# Designing a minibinder against a DUF4404 family protein

The target was a DUF4404 family protein from an Anaerolineales bacterium.

Target sequence, possibly a single domain of the protein: MDNKENQTQVHTLLRQLHHELRHVDQISDRDRELLNHLSQHLEAALAQAGQPDEPLSSRLEAAVAELTTTHATIVSLLNQISAALSNMGI

Starting binder sequence: SSQVRRLSEQARSALEELRRRNPELAEKNARMLKRIEERARAGDPLAPIALIAAIIKIIIDIMANQ

Computed backbone of the complex, before any changes:
Amino acid sequence: MDNKENQTQVHTLLRQLHHELRHVDQISDRDRELLNHLSQHLEAALAQAGQPDEPLSSRLEAAVAELTTTHATIVSLLNQISAALSNMGI
Amino acid sequence: SSQVRRLSEQARSALEELRRRNPELAEKNARMLKRIEERARAGDPLAPIALIAAIIKIIIDIMANQ
């Protein structure tokens, strides 16, 4: 019931994030390394069948906190996605 | 279900954009996505969560390969 609404919100936020990528020209080497590190962690988590060892929301929140990007809308969307995932317990 | 279909379509749309920027990484992600979609067809209750994580991963890969 509540997870259904959170899933719909996550889907909407992911679509908005994807559309906002058209406005991203460059990211710093530091931010690129942080994003690559997060991507590798997600890949490892997805290779496991069953429940991940660390919540997805916690992984995303930590990476966003370290980003120095000037694209405030992207950071805001990532934070909103993290919050919605946390509300779902993931 | 319709939720799984919407998530899968979103993942594949993002994958097409990544393919233009980094075709090797996109192919790796395509294989990952195919396995998750197979889990969804088999009725795995964790498949929608895995699809969300896959979409986030692909979007992050696009950002890193701008």

All structures and binding effects described here were predicted by computation, and none was measured in a laboratory.

## 1. Mutant A64K

The starting design served as the first reference. Its Ala64, at the end of the third helix, made a backbone hydrogen bond to target Arg32. With lysine there, predicted affinity was essentially unchanged.

Lys64 kept that bond, lay against target Leu35 and Asn36, and hydrogen-bonded to Asn36. An exposed lysine pays for such contacts with lost flexibility, which may have cancelled their value. Alanine was retained.

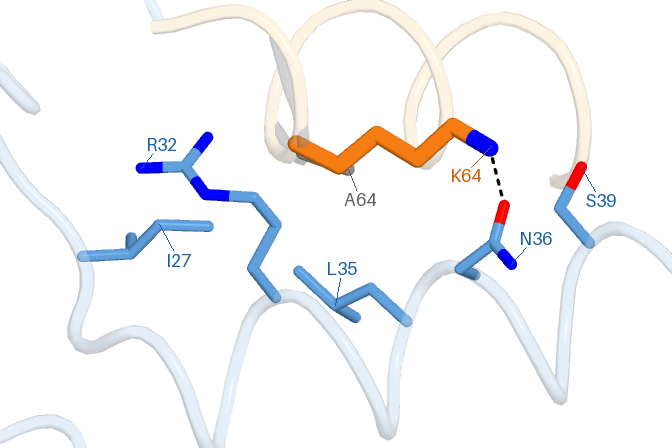
The A64K site with target Arg32, Leu35 and Asn36, showing the old side chain in gray, the new one in orange and target residues in blue. In every panel, a dashed line is a polar contact in that particular model; a bond that most other predictions lack is treated as absent in the text.

## 2. Mutant K57T

Binder Lys57, in the third helix, hydrogen-bonded to target Ser39 and lay along Ser39, Leu42 and Glu43. Replacing it with threonine caused a large predicted loss.

The mutant could not be placed reliably on the target, so its contacts were unknown. Lysine offers a long hydrocarbon stem suited to Leu42 and a positive tip suited to the neighborhood of Glu43. Short, branched threonine probably could supply neither, and Lys57 stayed.

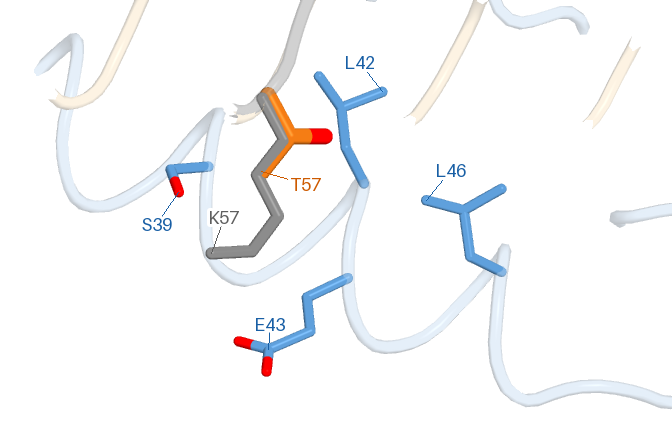
The K57T replacement with target Ser39, Leu42, Glu43 and Leu46.

## 3. Mutant M32A

Met32, in the binder's second helix, rested against target Leu46. Trimming it to alanine left predicted affinity about where it had been.

Ala32 had no consistent contact with the target, and the hydrogen bond from binder Gln3 to target Gln7 also disappeared. Neither interaction appeared essential, but the mutant offered no advantage and was set aside.

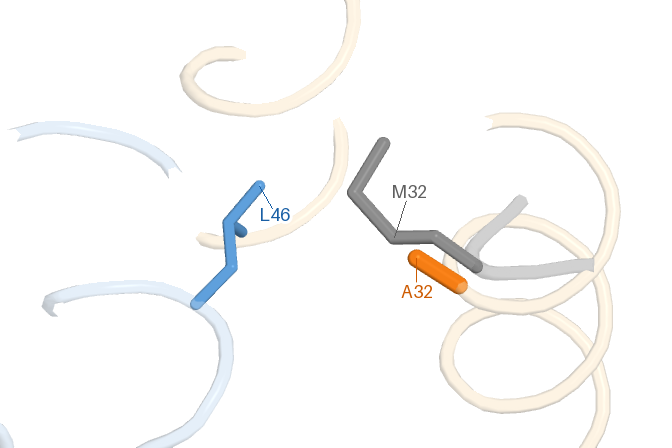
The M32A replacement beside target Leu46.

## 4. Mutant M32L

The same binder methionine, with its contact to target Leu46, was next replaced by leucine. Neither a gain nor a loss was predicted.

Leu32 preserved the contact, and binder Ile36 now touched target Leu46 as well. Since alanine, leucine and methionine performed alike, hydrophobic bulk at this position seemed to matter little. The reference kept Met32.

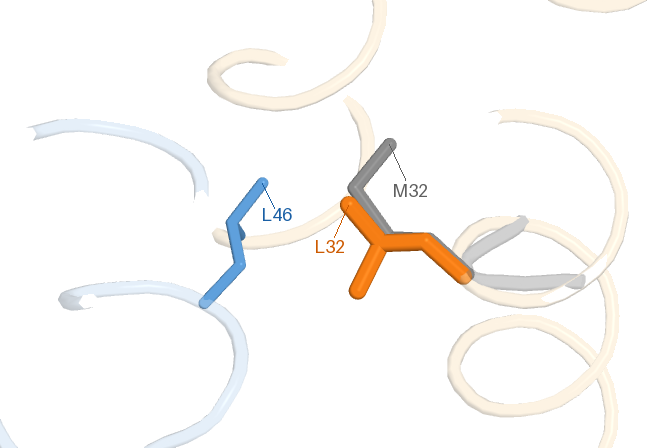
The M32L replacement beside target Leu46.

## 5. Mutant M63Y

Near the end of the third helix, binder Met63 nestled against target Leu21, Leu35 and Ile74. Predicted affinity fell when it became tyrosine.

Tyr63 still met those residues and also reached target Val24 and Ile27, so wider contact did not mean a better fit. Flexible methionine can adapt to an aliphatic surface, whereas the rigid ring may have crowded it or put a hydroxyl group in nonpolar surroundings. The replacement was dropped.

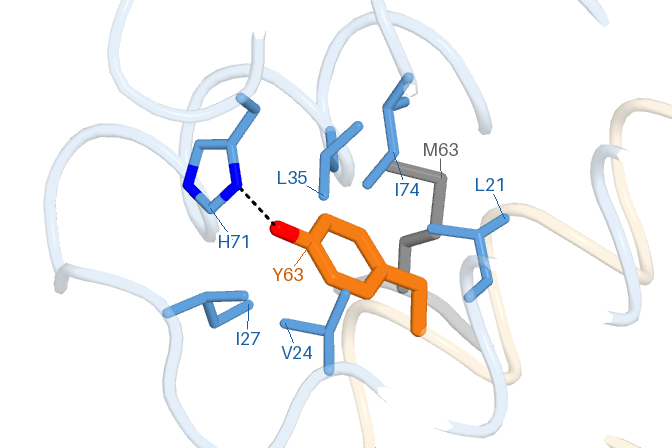
The M63Y replacement among target Leu21, Val24, Ile27, Leu35 and Ile74.

## 6. Mutant I49D

Binder Ile49, early in the third helix, touched Ile90, the target's last residue. Aspartate in its place produced a predicted gain.

Asp49 also lay against Ile90 and formed no new hydrogen bond or salt bridge, so the contacts did not explain the result. Aspartate is often favorable near the start of a helix, and it may have suited a partly exposed site better than isoleucine. This mutant became the reference.

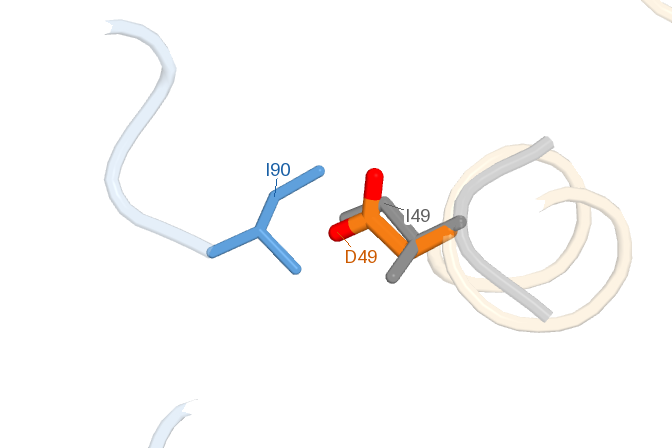
The I49D replacement beside target Ile90.

## 7. Mutant I56F

In the new reference, binder Ile56 sat midway along the third helix against target Leu14 and Leu56. Phenylalanine made no appreciable difference to predicted affinity.

The ring kept target Leu14 and traded target Leu56 for Leu42, Leu60, Leu78 and Ile81. Binder Asp49 gained a hydrogen bond to target Gln7, while binder Ile52 and Ile59 picked up target Gln7 and His18, respectively. Binder Arg6 lost target His11, and binder Met63 lost target Ile74. The pocket accepted a ring, but the cost of accommodating it may have offset the extra burial. It was not adopted.

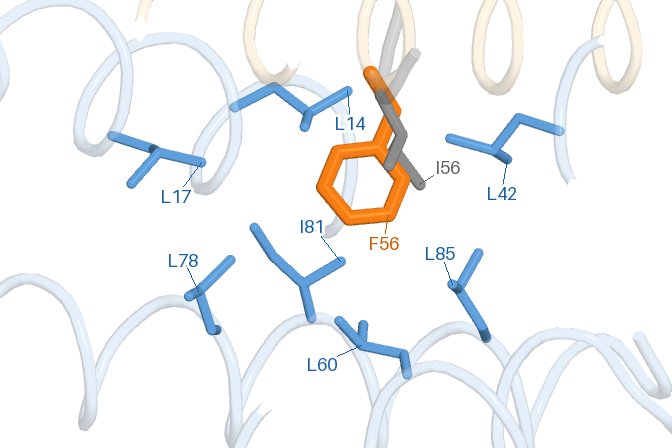
The I56F replacement among target Leu14, Leu42, Leu60, Leu78 and Ile81.

## 8. Mutant L46Q

Leu46 of the binder, at the start of its third helix, touched target Gly50. The glutamine mutant was level with the reference in predicted affinity.

Gln46 only grazed target Gly50 and Gln51. Glycine has no side chain for a leucine to bury itself against, so there was probably little to lose. The reference remained as it was.

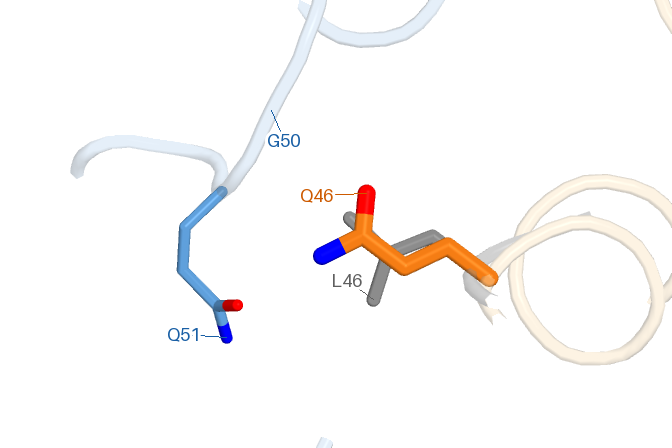
The L46Q replacement near target Gly50 and Gln51.

## 9. Mutant K28E

Binder Lys28, in the second helix, formed a salt bridge with target Glu43. Reversing the charge with glutamate had no clear effect on predicted affinity.

Glu28 made no lasting contact with the target. Exposed salt bridges compete with water and often contribute little, which was a plausible explanation here. Lys28 was kept, although it seemed far less important than binder Lys57 near the same glutamate.

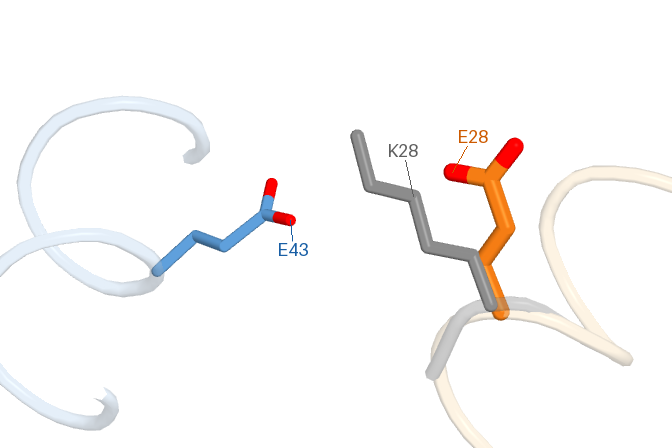
The K28E replacement near target Glu43.

## 10. Mutant R6Q

Arg6, in the binder's first helix, leaned against target His11. After its replacement by glutamine, predicted affinity held steady.

The shorter, neutral side chain merely brushed His11. This suggested that neither the charge nor the reach of arginine contributed much, and the replacement was not carried forward.

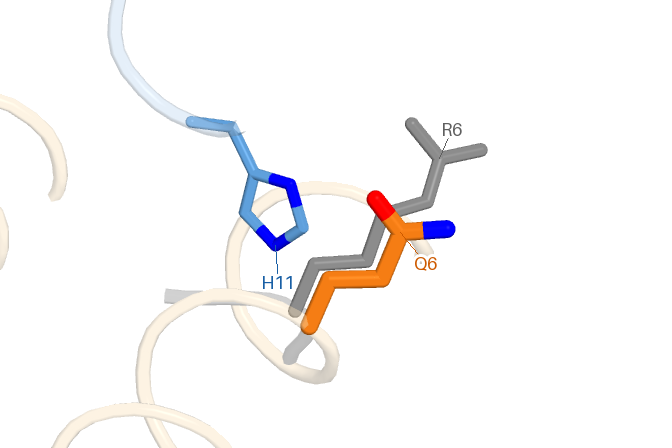
The R6Q replacement beside target His11.

## 11. Mutant I56L

Binder Ile56, which contacted target Leu14 and Leu56, was now changed to leucine. Predicted affinity rose.

The new side chain lay against target Leu14 and Leu42. As with phenylalanine, binder Ile52 and Ile59 gained target Gln7 and His18, while binder Arg6 and Met63 lost target His11 and Ile74. Those shared shifts alone therefore could not account for the gain. Leucine branches farther from the backbone than isoleucine and favors helices more, and it may have reached Leu42 without the bulk of a ring. I49D/I56L became the reference.

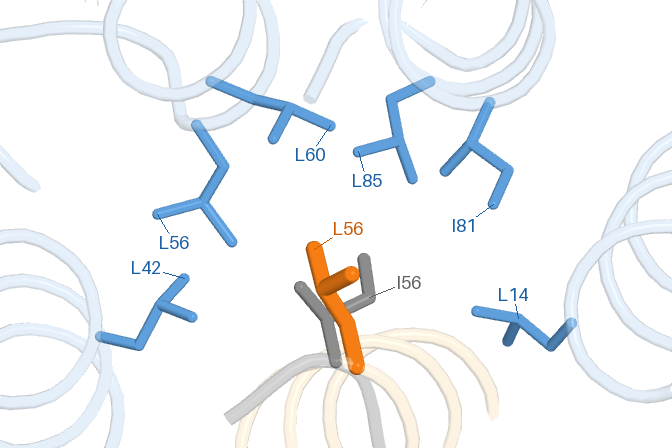
The I56L replacement among target Leu14, Leu42, Leu56 and Leu60.

## 12. Mutant A14T

In the first helix, binder Ala14 made only glancing contact with target His18. Threonine brought no notable change in predicted affinity.

Thr14 sat more fully against His18, and binder Arg6 regained target His11. These contacts may have been too slight to matter, or were offset by threonine's weaker preference for helices. Alanine stayed.

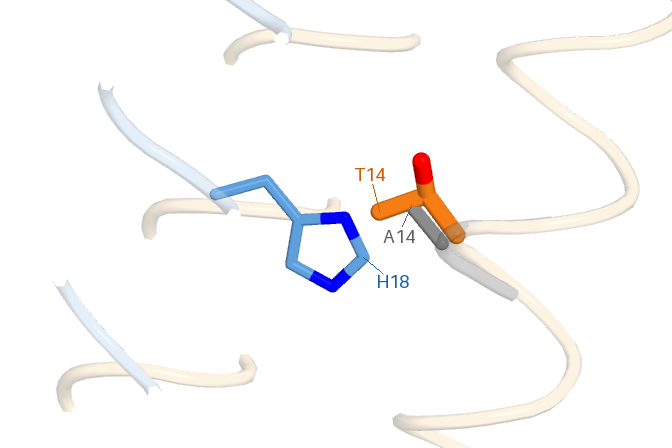
The A14T replacement beside target His18.

## 13. Mutant P48G

Binder Pro48, near the start of the third helix, scarcely reached target Gln7. The prediction for glycine was much the same as for the reference.

Gly48 was equally marginal to the interface. Exchanging a rigid residue for a flexible one apparently mattered little so far from the main packing, and the proline was retained.

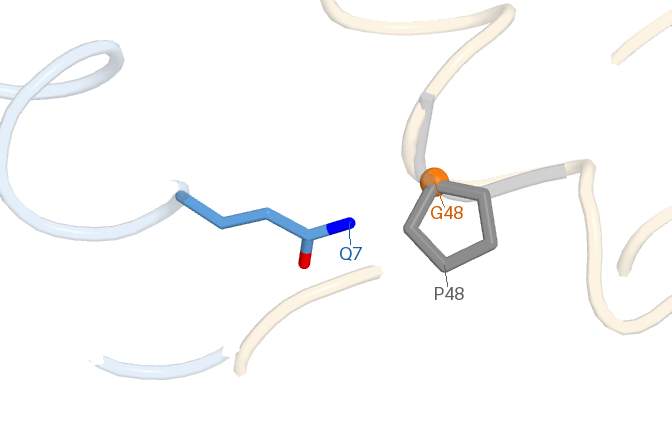
The P48G replacement near target Gln7.

## 14. Mutant L7M

Leu7, in the binder's first helix, rested on target His11. Predicted affinity neither rose nor fell appreciably with methionine.

Met7 kept the contact. Binder Gln10 gained packing against target Leu14 and a hydrogen bond to its backbone, while binder Lys57 lost its packing against target Ser39. Either nonpolar side chain seemed able to cover the histidine, and Leu7 remained.

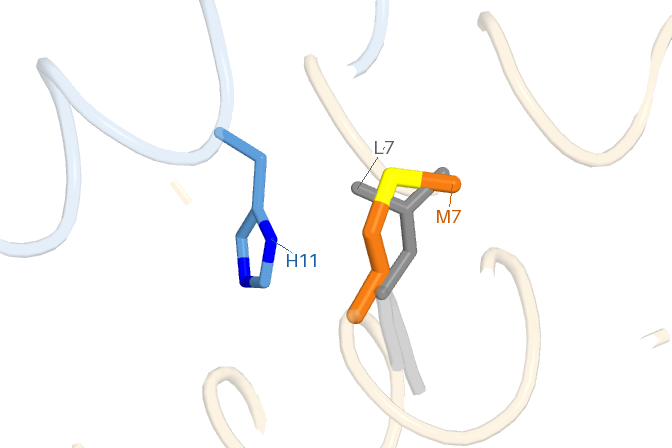
The L7M replacement beside target His11.

## 15. Mutant D61S

Binder Asp61, one helical turn beyond Lys57, hydrogen-bonded to target Ser39. Serine at this position led to a predicted loss.

Ser61 still bonded to Ser39, so the contacts alone did not reveal the cause. A charged carboxylate can accept a stronger hydrogen bond than a hydroxyl, and it might also have helped to position binder Lys57. The aspartate was kept.

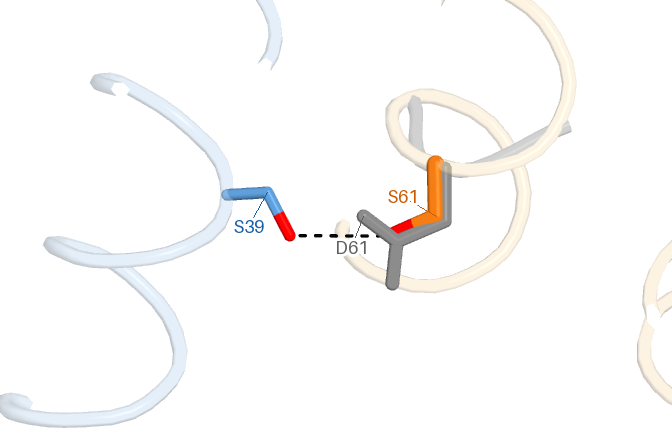
The D61S replacement beside target Ser39.

## 16. Mutant I55L

Binder Ile55, in the third helix, pressed against target Leu14. Its leucine counterpart roughly matched the reference in predicted affinity.

Leu55 maintained that contact, and binder Ala64 gained one with target Leu35. Binder Gln3 lost its hydrogen bond to target Gln7, and binder Gln10 no longer lay against target His11. This site appeared less sensitive to side-chain branching than position 56, and the replacement was not adopted.

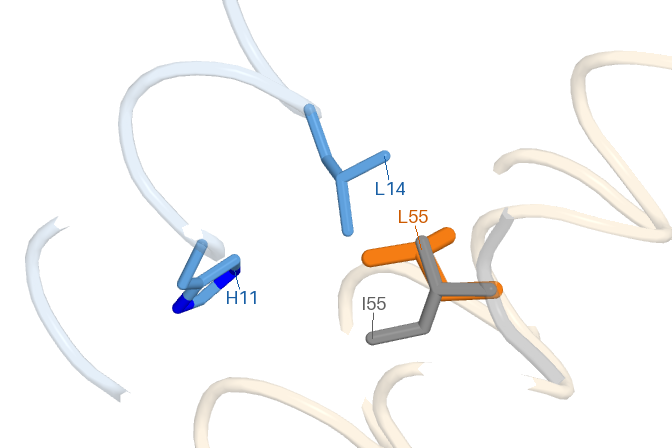
The I55L replacement with target His11 and Leu14.

## The final design

The best design was I49D/I56L. It had higher predicted affinity than the starting binder and a confidently modelled interface.

Final binder sequence: SSQVRRLSEQARSALEELRRRNPELAEKNARMLKRIEERARAGDPLAPDALIAAILKIIIDIMANQ

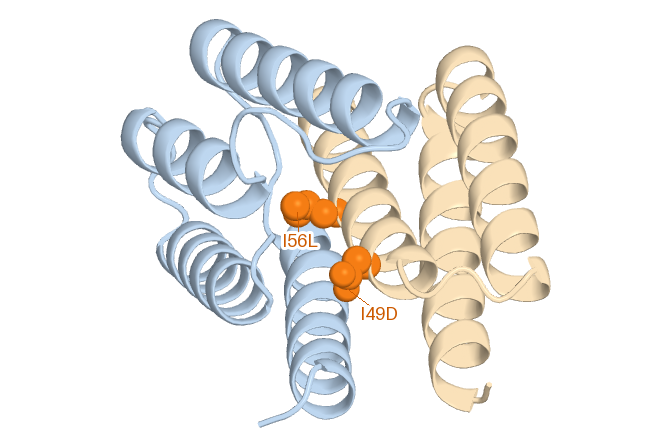
The whole final complex, with the target in pale blue, the binder in pale orange and the side chains changed by I49D/I56L as orange spheres.

## What the predictions favored

The binder's third helix carried most of the interface, laying Ile52, Ile55, Leu56, Ile59, Ile60, Ile62 and Met63 across a hydrophobic target surface that included Val10, Leu14, Leu17, Leu21, Leu35, Leu38 and Leu42. The predictions favored leucine over isoleucine or phenylalanine at binder position 56, and flexible methionine over tyrosine at 63. Either isoleucine or leucine served at 55. Positions 52, 59, 60 and 62 were never varied, so their preferences remained untested.

Around target Ser39, the predictions favored a long, positive lysine at binder position 57 and an acidic aspartate at 61. At position 49, beside target Ile90, they preferred aspartate to isoleucine. Binder positions 6, 7, 14, 28, 32, 46, 48 and 64 tolerated the replacements tried without benefiting from them.

The changes to avoid, by these predictions, were short, neutral side chains like threonine at 57 or serine at 61, and a bulky ring like tyrosine at 63. Extra contacts alone were a poor guide to predicted affinity, which seemed to depend more on the shape and charge of side chains along the third helix.